# Designing an antibody Fv against a lipoyl-binding domain

The target, a lipoyl-binding domain-containing protein from the Terrabacteria group: MLYEVTMPKLGMTMEEGEIVEWHVQEGDYVREGDLVLTILTEKATVEIESPMSGRVVEIRVEAGEVVPIGEVVAVVDLDAPPPE

The starting antibody Fv: VH: DVQLQESGPSLVKPSQTLSLTCSVTGDPKSGVFWSWIRKFPGNRLEYMGYVSYSESTRYNPSLKSRISITRDTSKNQYYLDLNSVTTEDTATYYCANSSFDYWGQGTLVTVSA VL: DIVLTQSPATLSVTPGNSVSLSCRASQSVSDNLHWYQQKSHESPRLLIKYTTYRMSGIPSRFSGSGSGTDFTLSINSVETEDFGMYFCQQYGLRLSTFGGGTKLEIK

The predicted pose of the binder on its target:
Amino acid sequence: MLYEVTMPKLGMTMEEGEIVEWHVQEGDYVREGDLVLTILTEKATVEIESPMSGRVVEIRVEAGEVVPIGEVVAVVDLDAPPPE
Amino acid sequence: DVQLQESGPSLVKPSQTLSLTCSVTGDPKSGVFWSWIRKFPGNRLEYMGYVSYSESTRYNPSLKSRISITRDTSKNQYYLDLNSVTTEDTATYYCANSSFDYWGQGTLVTVSA
Amino acid sequence: DIVLTQSPATLSVTPGNSVSLSCRASQSVSDNLHWYQQKSHESPRLLIKYTTYRMSGIPSRFSGSGSGTDFTLSINSVETEDFGMYFCQQYGLRLSTFGGGTKLEIK
Repeated sequence: MLYEVTMPKLGMTMEEGEIVEWHVQEGDYVREGDLVLTILTEKATVEIESPMSGRVVEIRVEAGEVVPIGEVVAVVDLDAPPPE
Repeated sequence: DVQLQESGPSLVKPSQTLSLTCSVTGDPKSGVFWSWIRKFPGNRLEYMGYVSYSESTRYNPSLKSRISITRDTSKNQYYLDLNSVTTEDTATYYCANSSFDYWGQGTLVTVSA
Repeated sequence: DIVLTQSPATLSVTPGNSVSLSCRASQSVSDNLHWYQQKSHESPRLLIKYTTYRMSGIPSRFSGSGSGTDFTLSINSVETEDFGMYFCQQYGLRLSTFGGGTKLEIK
């Protein structure tokens, strides 16, 4: 099962966000609660944690880019086994 | 369980559009992407691209200007369109799910004048 | 693109003997390497995902090893049903690519 990570809507007026930093790279295994990315909204810098465990198989947007809410920024394979 | 079946023409003329359908039966789990893969004469496999459950797409750069992968609103059919074909597009075409544990049986498409 | 080079192109074996199939990547793919079997007139069948994880229903005589750029599919005590093509695939770093395949045939 692949899960699409999207730019979240964190406020009623938010239309977009900037990717400030990725804390993971393609191929990394993340666990629930791991820090994945930091975004900048018009009001704040926000740290985004992974809601579930899986392997990051795609990062589609680079740090420094501004994307609309709902845009797919990464893909995680939830069925990937943890690395040994 | 889940079954995939490719359908479409077996012969297409150069410069035309190759159009194939992947029909899915059974109960596909949510979070599935649908991929197209082709196998050339000589056993070379090429990943062509996918369409996601949110209709996001990613295409092989070598095909990017010619390829379109779309889906039916019912979520039971997925389509490949490949424009401006040449004889080098002759291959067996497969659809598969995102974990690649379900594949269609494949359909041979020959591009010939 | 990440190029996967499989060797040998053809491997002849007497049933009961063991074999190893090689897949080498042009750059590191970590453990994001998967193995398929394809018999004549059939679709590819996923054997092993993420280098070592055997799929449900795949016999235990199949195993995978390696990391980075050098990967091996091992078949312990080959059976007559094992003859066919074997492909490696990378997925999870760039758009997926496949190796050129190894034909496993009866000696």

The target site spans strand residues L2, E4, G27, R55–E58, V75 and D77, with loop residues including M1, R60 and D79–P81. Numbering is sequential along each chain, rather than by an antibody scheme. All structures and binding effects here are computed predictions, not measurements.

## Light-chain Y50F/T52Y

Problem: In CDR-L2, Y50 packs against target R55, A80 and P81 and hydrogen-bonds to D77; T52 grazes target E84. Does Y50F/T52Y give the target a stronger partner?

Solution: No, a predicted equivalent, so the start remains the working design. F50 keeps the packing and Y52 rests on target E84. Light-chain Y91 takes over the bond to D77, perhaps compensating for the missing hydroxyl.

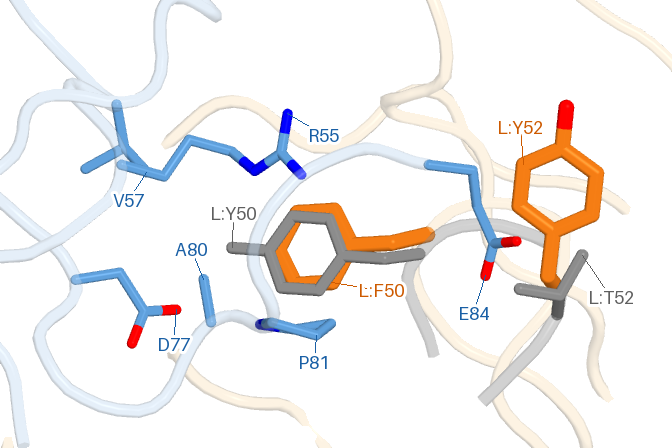
Light-chain Y50F/T52Y near target R55, D77, P81 and E84, with old side chains gray, new ones orange and target residues blue. In every panel, a dashed line is a polar contact in that particular model; the text goes by what most predictions agree on, which may be fewer bonds.

## Heavy-chain V32D/R58Y

Problem: V32 in CDR-H1 has no steady contact; R58 in CDR-H2 forms a salt bridge with target E58. What would you expect from V32D/R58Y?

Solution: Expect stronger binding, probably; this becomes the working design. The new residues contribute little contact, but heavy-chain Y50 gains a hydrogen bond to target R60, light-chain N32 gains one to R55, and light-chain L93 reaches L2. The benefit may be indirect.

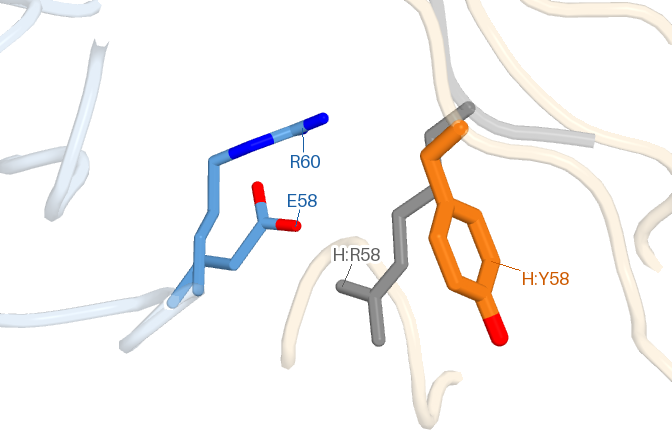
Heavy-chain R58Y beside target E58 and R60.

## Heavy-chain S54G / light-chain Y50M

Problem: S54 hydrogen-bonds to target E4, and Y50 lies against target R55, A80 and P81. Report the expected outcome of S54G/Y50M.

Solution: Binding is likely much impaired, and no reliable pose emerges. Losing the serine hydroxyl, the flat ring or both could be responsible.

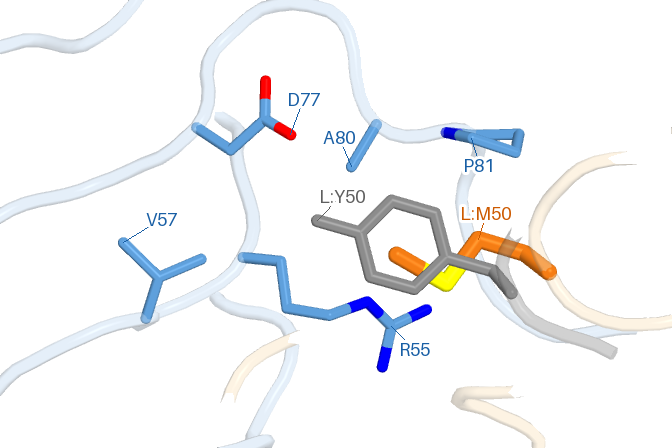
Light-chain Y50M with target R55, D77, A80 and P81.

## Heavy-chain F33W / light-chain Y50L

Problem: F33 in CDR-H1 covers target L2, E4 and V75; Y50 covers target R55, A80 and P81. Does F33W/Y50L make a stronger partner?

Solution: No, a far weaker one is predicted, with an uncertain pose. Tryptophan may be too bulky, and leucine may replace a ring poorly.

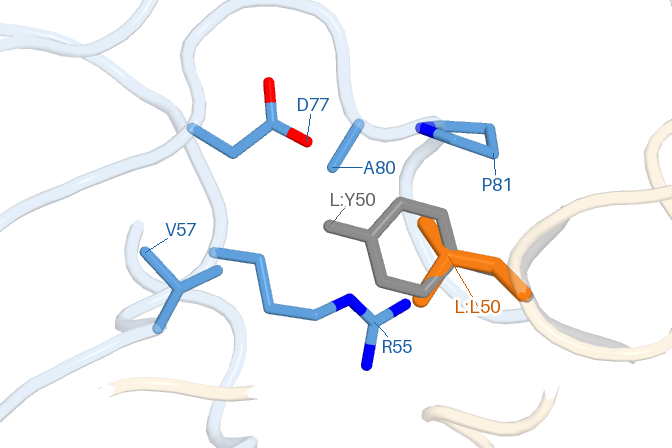
Light-chain Y50L, overlaid on the earlier pose, near target R55, D77 and P81.

## Heavy-chain Y50Q/Y58M

Problem: Y50 hydrogen-bonds to target E58 and R60, while Y58 brushes target E58. What would you expect from Y50Q/Y58M?

Solution: Expect much weaker binding. Neither replacement holds a contact, and heavy-chain T57 loses its backbone bond to target R60. Flexible side chains may support this edge less well than rings.

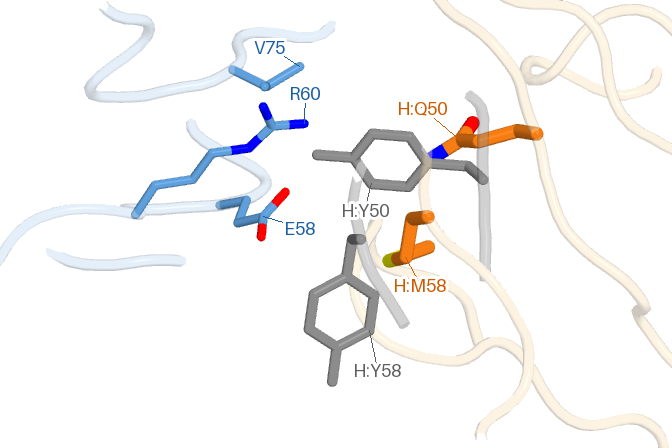
Heavy-chain Y50Q/Y58M with target E58, R60 and V75.

## Heavy-chain F33L / light-chain R94L

Problem: F33 sits on target L2, E4 and V75. R94 in CDR-L3 pairs with target E26, packs against E58 and bonds to the I59 backbone. Report the expected outcome of F33L/R94L.

Solution: Binding is likely severely impaired, with no dependable pose. Leucine offers less surface than phenylalanine and none of arginine's charge; either loss could matter.

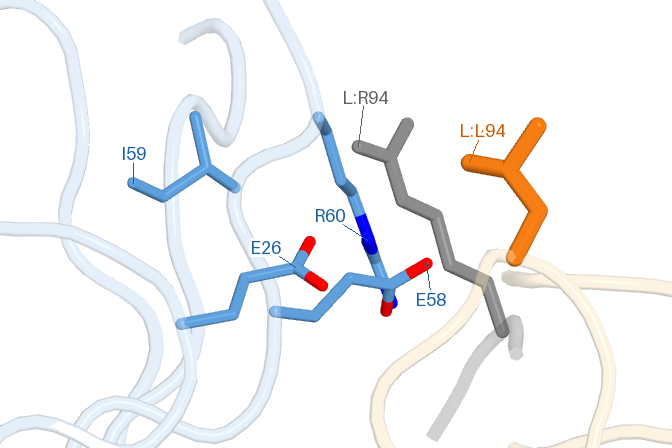
Light-chain R94L near target E26, E58 and I59.

## Heavy-chain S99T / light-chain N32F

Problem: S99 in CDR-H3 grazes target L2; N32 in CDR-L1 hydrogen-bonds to target R55 and the G27 backbone. Does S99T/N32F make a stronger partner?

Solution: Yes, a predicted stronger one, and both mutations join the working design. T99 packs against target L2, and F32 spreads over target G27, R55 and V57. Added nonpolar contact plausibly outweighs the lost hydrogen bonds.

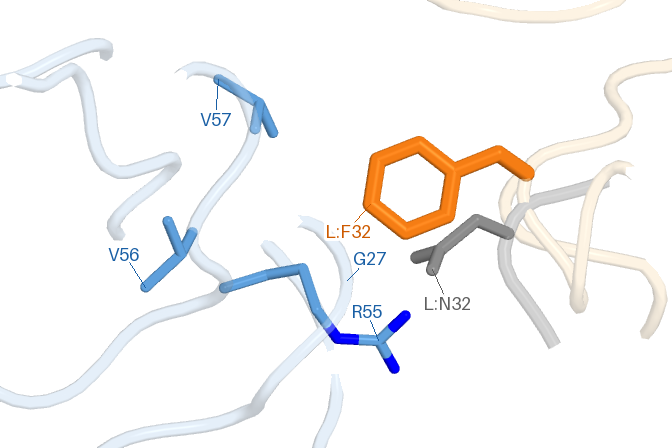
Light-chain N32F beside target G27, R55 and V57.

## Heavy-chain G31N/Y53A

Problem: G31 skims target M1 and L2; Y53 packs against target E4 and bonds to its backbone. What would you expect from G31N/Y53A?

Solution: Expect weaker binding, likely. N31 rests on target M1, while A53 scarcely reaches E4, which gains a bond from the heavy-chain S54 backbone. Losing the ring or glycine's flexibility might explain the decline.

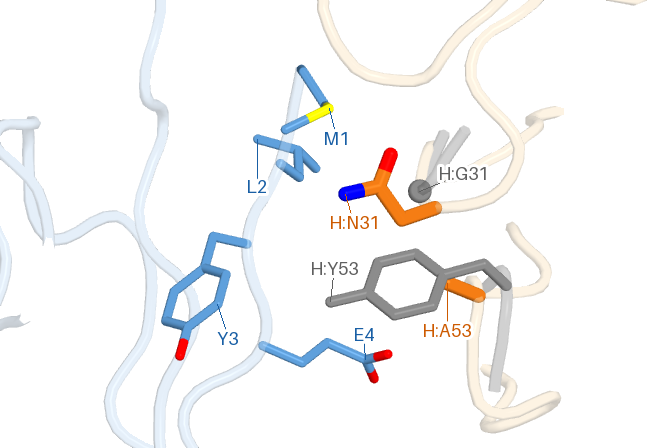
Heavy-chain G31N/Y53A along target M1 to E4.

## Heavy-chain K29I/S30T

Problem: In CDR-H1, K29 rests on target M1 and S30 brushes it. Report the expected outcome of K29I/S30T.

Solution: Binding is likely comparable, and the working design stays. Neither replacement keeps contact, but heavy-chain D32 now meets target M1 and bonds to the L2 backbone, possibly compensating.

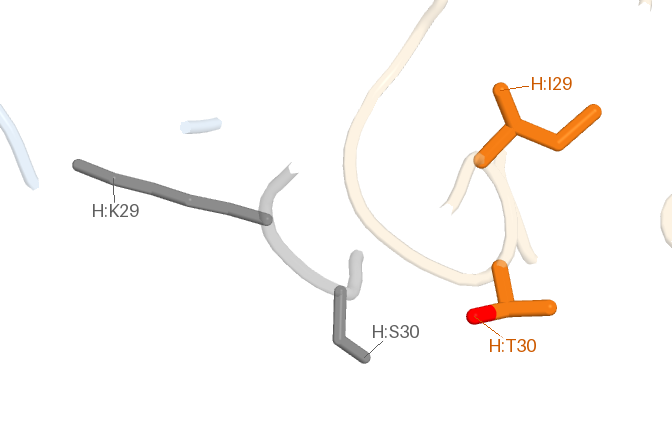
Heavy-chain K29I/S30T, with the old binder overlaid on the new pose and no target residue close enough to draw.

## Light-chain K49D/Y91K

Problem: Framework K49 bonds to the backbone of target D79; Y91 in CDR-L3 packs against target V57. Does K49D/Y91K make a stronger partner?

Solution: No, a far weaker one is predicted, without a reliable pose. Aspartate may repel target D79, and lysine is probably a poor cover for V57.

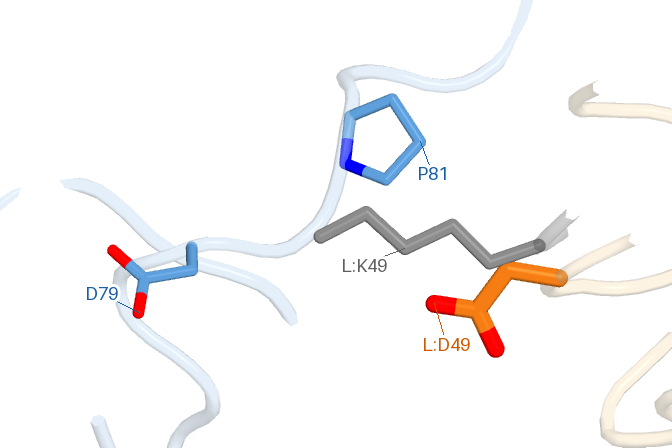
Light-chain K49D near target D79 and P81.

## Light-chain L93K/R94S

Problem: L93 nestles among target L2, V57, E58 and V75; R94 now forms a salt bridge with target E58. What would you expect from L93K/R94S?

Solution: Expect much weaker binding. K93 only grazes target E26, and S94 holds no contact. The design apparently gives up a hydrophobic anchor and a charge pair together.

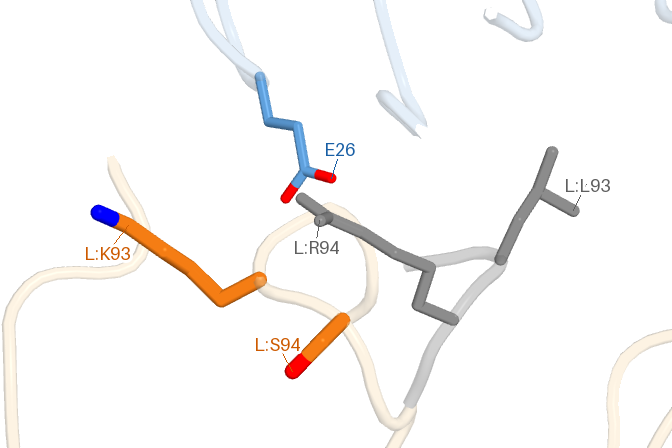
Light-chain L93K/R94S near target E26, with the old binder overlaid on the new pose.

## Heavy-chain Y53A / light-chain L95G

Problem: Y53 packs against target E4 and bonds to its backbone; L95 in CDR-L3 has no steady contact. Report the expected outcome of Y53A/L95G.

Solution: Binding is likely improved, and both mutations enter the working design. A53 grazes target E4, the heavy-chain S54 backbone again bonds to E4, and G95 makes no steady contact. Since Y53A fares worse alongside G31N, the accompanying mutation seems decisive. Glycine may relax CDR-L3, but the contacts do not explain the gain.

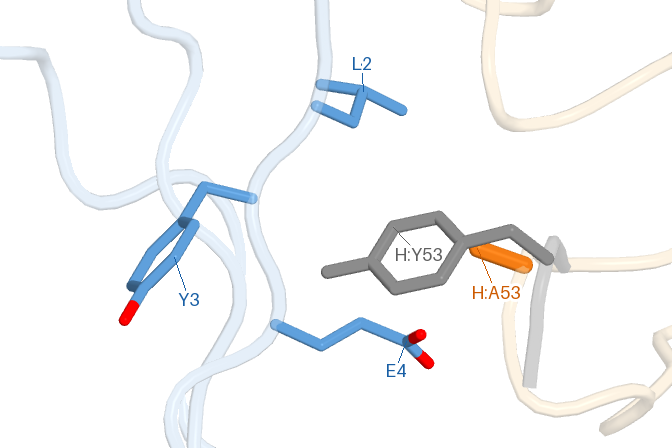
Heavy-chain Y53A beside target L2, Y3 and E4.

## Light-chain F32E/L93V

Problem: F32 covers target G27, R55 and V57; L93 contacts target L2, V57, E58 and V75. Does F32E/L93V make a stronger partner?

Solution: No, a far weaker one is predicted. E32 pairs with target R55, but V93 reaches only target E58 and V75, and the pose shifts. The salt bridge seemingly cannot repay the lost packing.

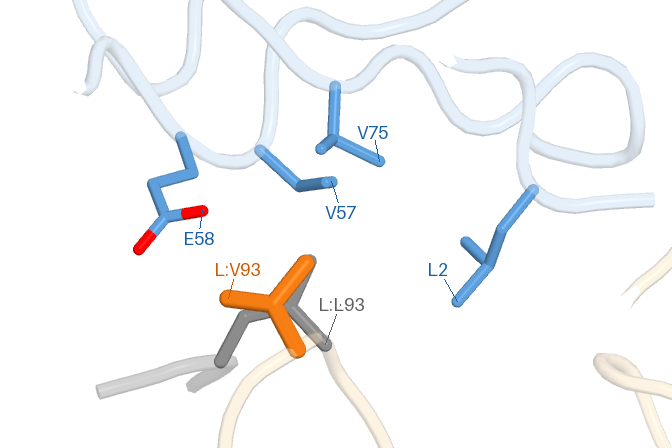
Light-chain L93V among target L2, V57, E58 and V75.

## Light-chain F32K/Y53W

Problem: F32 lies across target G27, R55 and V57, and Y53 rests on target P81. What would you expect from F32K/Y53W?

Solution: Expect much weaker binding. W53 keeps the proline contact, whereas K32 only brushes target R55. Losing the phenylalanine ring is the likelier cause, perhaps compounded by like-charge repulsion.

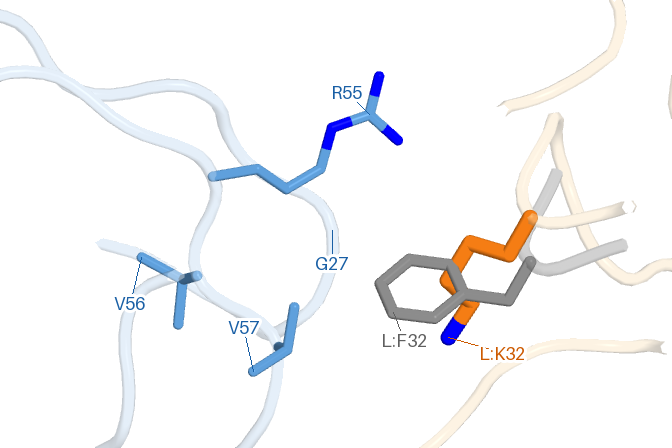
Light-chain F32K near target G27, R55 and V57.

## Light-chain Y91H/R94G

Problem: Y91 packs against target V57, and R94 pairs with target E58. Report the expected outcome of Y91H/R94G.

Solution: Binding is likely much impaired. H91 bonds to the target V57 backbone and touches E58, but G94 hardly reaches E58. The new contacts probably cannot replace the salt bridge and valine packing.

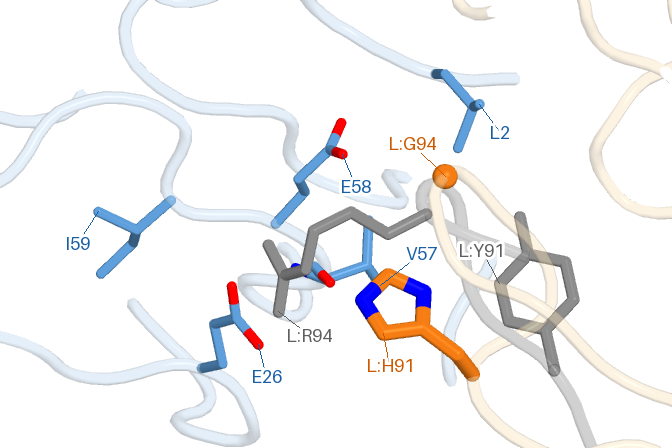
Light-chain Y91H/R94G near target V57 and E58.

## Heavy-chain S56A / light-chain Y91R

Problem: S56 skims target E4 and R60; Y91 rests on target V57. Does S56A/Y91R make a stronger partner?

Solution: No, a predicted weaker one. A56 remains peripheral, while R91 leaves target V57 to pair with E26, and light-chain K49 loses a salt bridge to D77. Uncovering the valine may contribute.

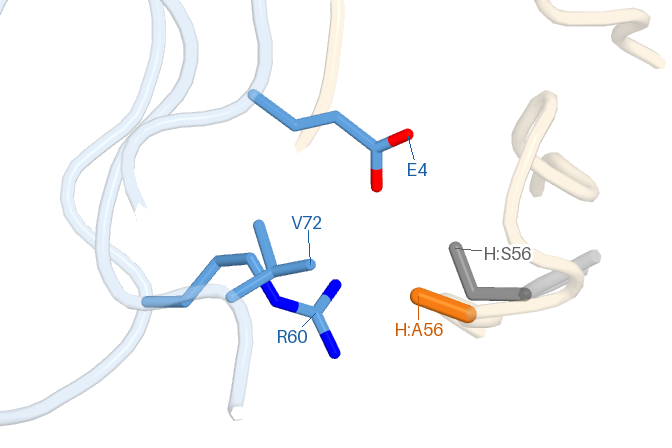
Heavy-chain S56A with target E4, R60 and V72.

## Light-chain L93F/R94H

Problem: L93 fits among target L2, V57, E58 and V75, and R94 pairs with target E58. What would you expect from L93F/R94H?

Solution: Expect much weaker binding. F93 lies on target E26 and E58, away from the hydrophobic residues, and H94 loses contact. The phenyl ring may fit poorly, and mostly neutral histidine is a doubtful substitute for arginine.

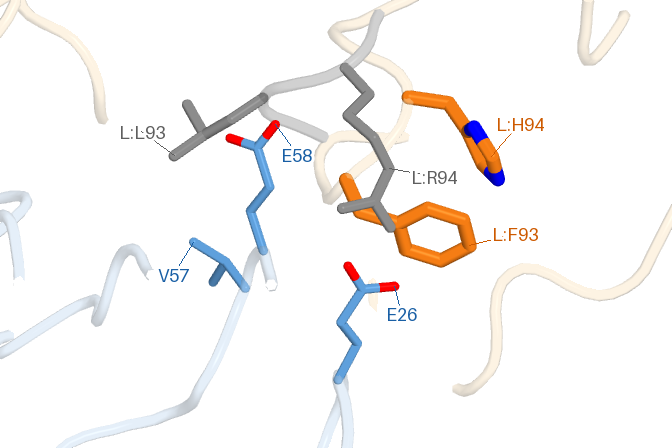
Light-chain L93F/R94H near target E26, V57 and E58, with the old binder overlaid on the new pose.

## Heavy-chain S30L / light-chain L93K

Problem: S30 brushes target M1; L93 contacts target L2, V57, E58 and V75. Report the expected outcome of S30L/L93K.

Solution: Binding is likely severely impaired. L30 holds no contact, and K93 trades its packing for a salt bridge with target E26. Light-chain R94 is retained this time, suggesting that the leucine matters in itself.

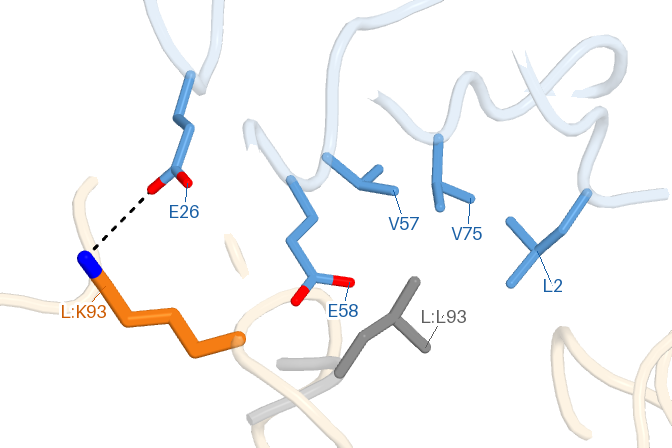
Light-chain L93K with target L2, E26, V57 and V75.

## What this target wants

The best design carries heavy-chain V32D/Y53A/R58Y/S99T and light-chain N32F/L95G, and is predicted to bind far better than the start: VH: DVQLQESGPSLVKPSQTLSLTCSVTGDPKSGDFWSWIRKFPGNRLEYMGYVSASESTYYNPSLKSRISITRDTSKNQYYLDLNSVTTEDTATYYCANSTFDYWGQGTLVTVSA VL: DIVLTQSPATLSVTPGNSVSLSCRASQSVSDFLHWYQQKSHESPRLLIKYTTYRMSGIPSRFSGSGSGTDFTLSINSVETEDFGMYFCQQYGLRGSTFGGGTKLEIK

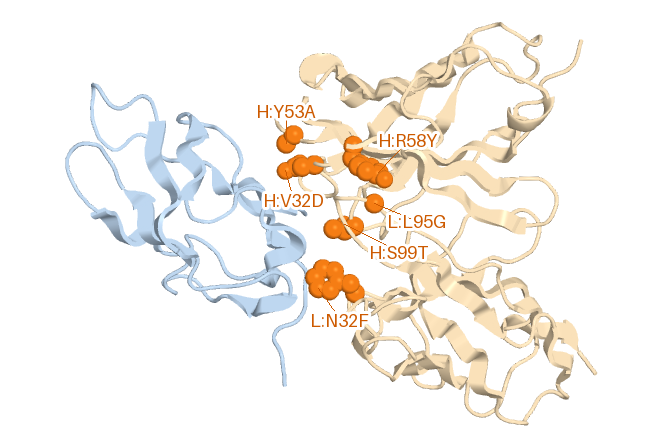
The final complex, with the target pale blue, the binder pale orange and side chains that differ from the start as orange spheres.

Because mutations come in pairs, individual roles are inferred. The predictions favor close nonpolar packing over target L2, V57 and V75, supplied by heavy-chain F33 and T99 and light-chain Y91 and L93. They also favor aromatic rings at light-chain 32 and 50, flanking target R55.

Around this core, they favor matched polar partners: light-chain R94 for target E58, light-chain K49 for D77, light-chain D31 for R55, heavy-chain S52 and S54 for E4, and heavy-chain Y50 for R60. Heavy-chain 29 and 30 appear tolerant of some change.

The predictions disfavor resizing heavy-chain F33 or light-chain L93, removing light-chain R94, and placing charges at light-chain 32, 91 or 93, even when a new salt bridge forms.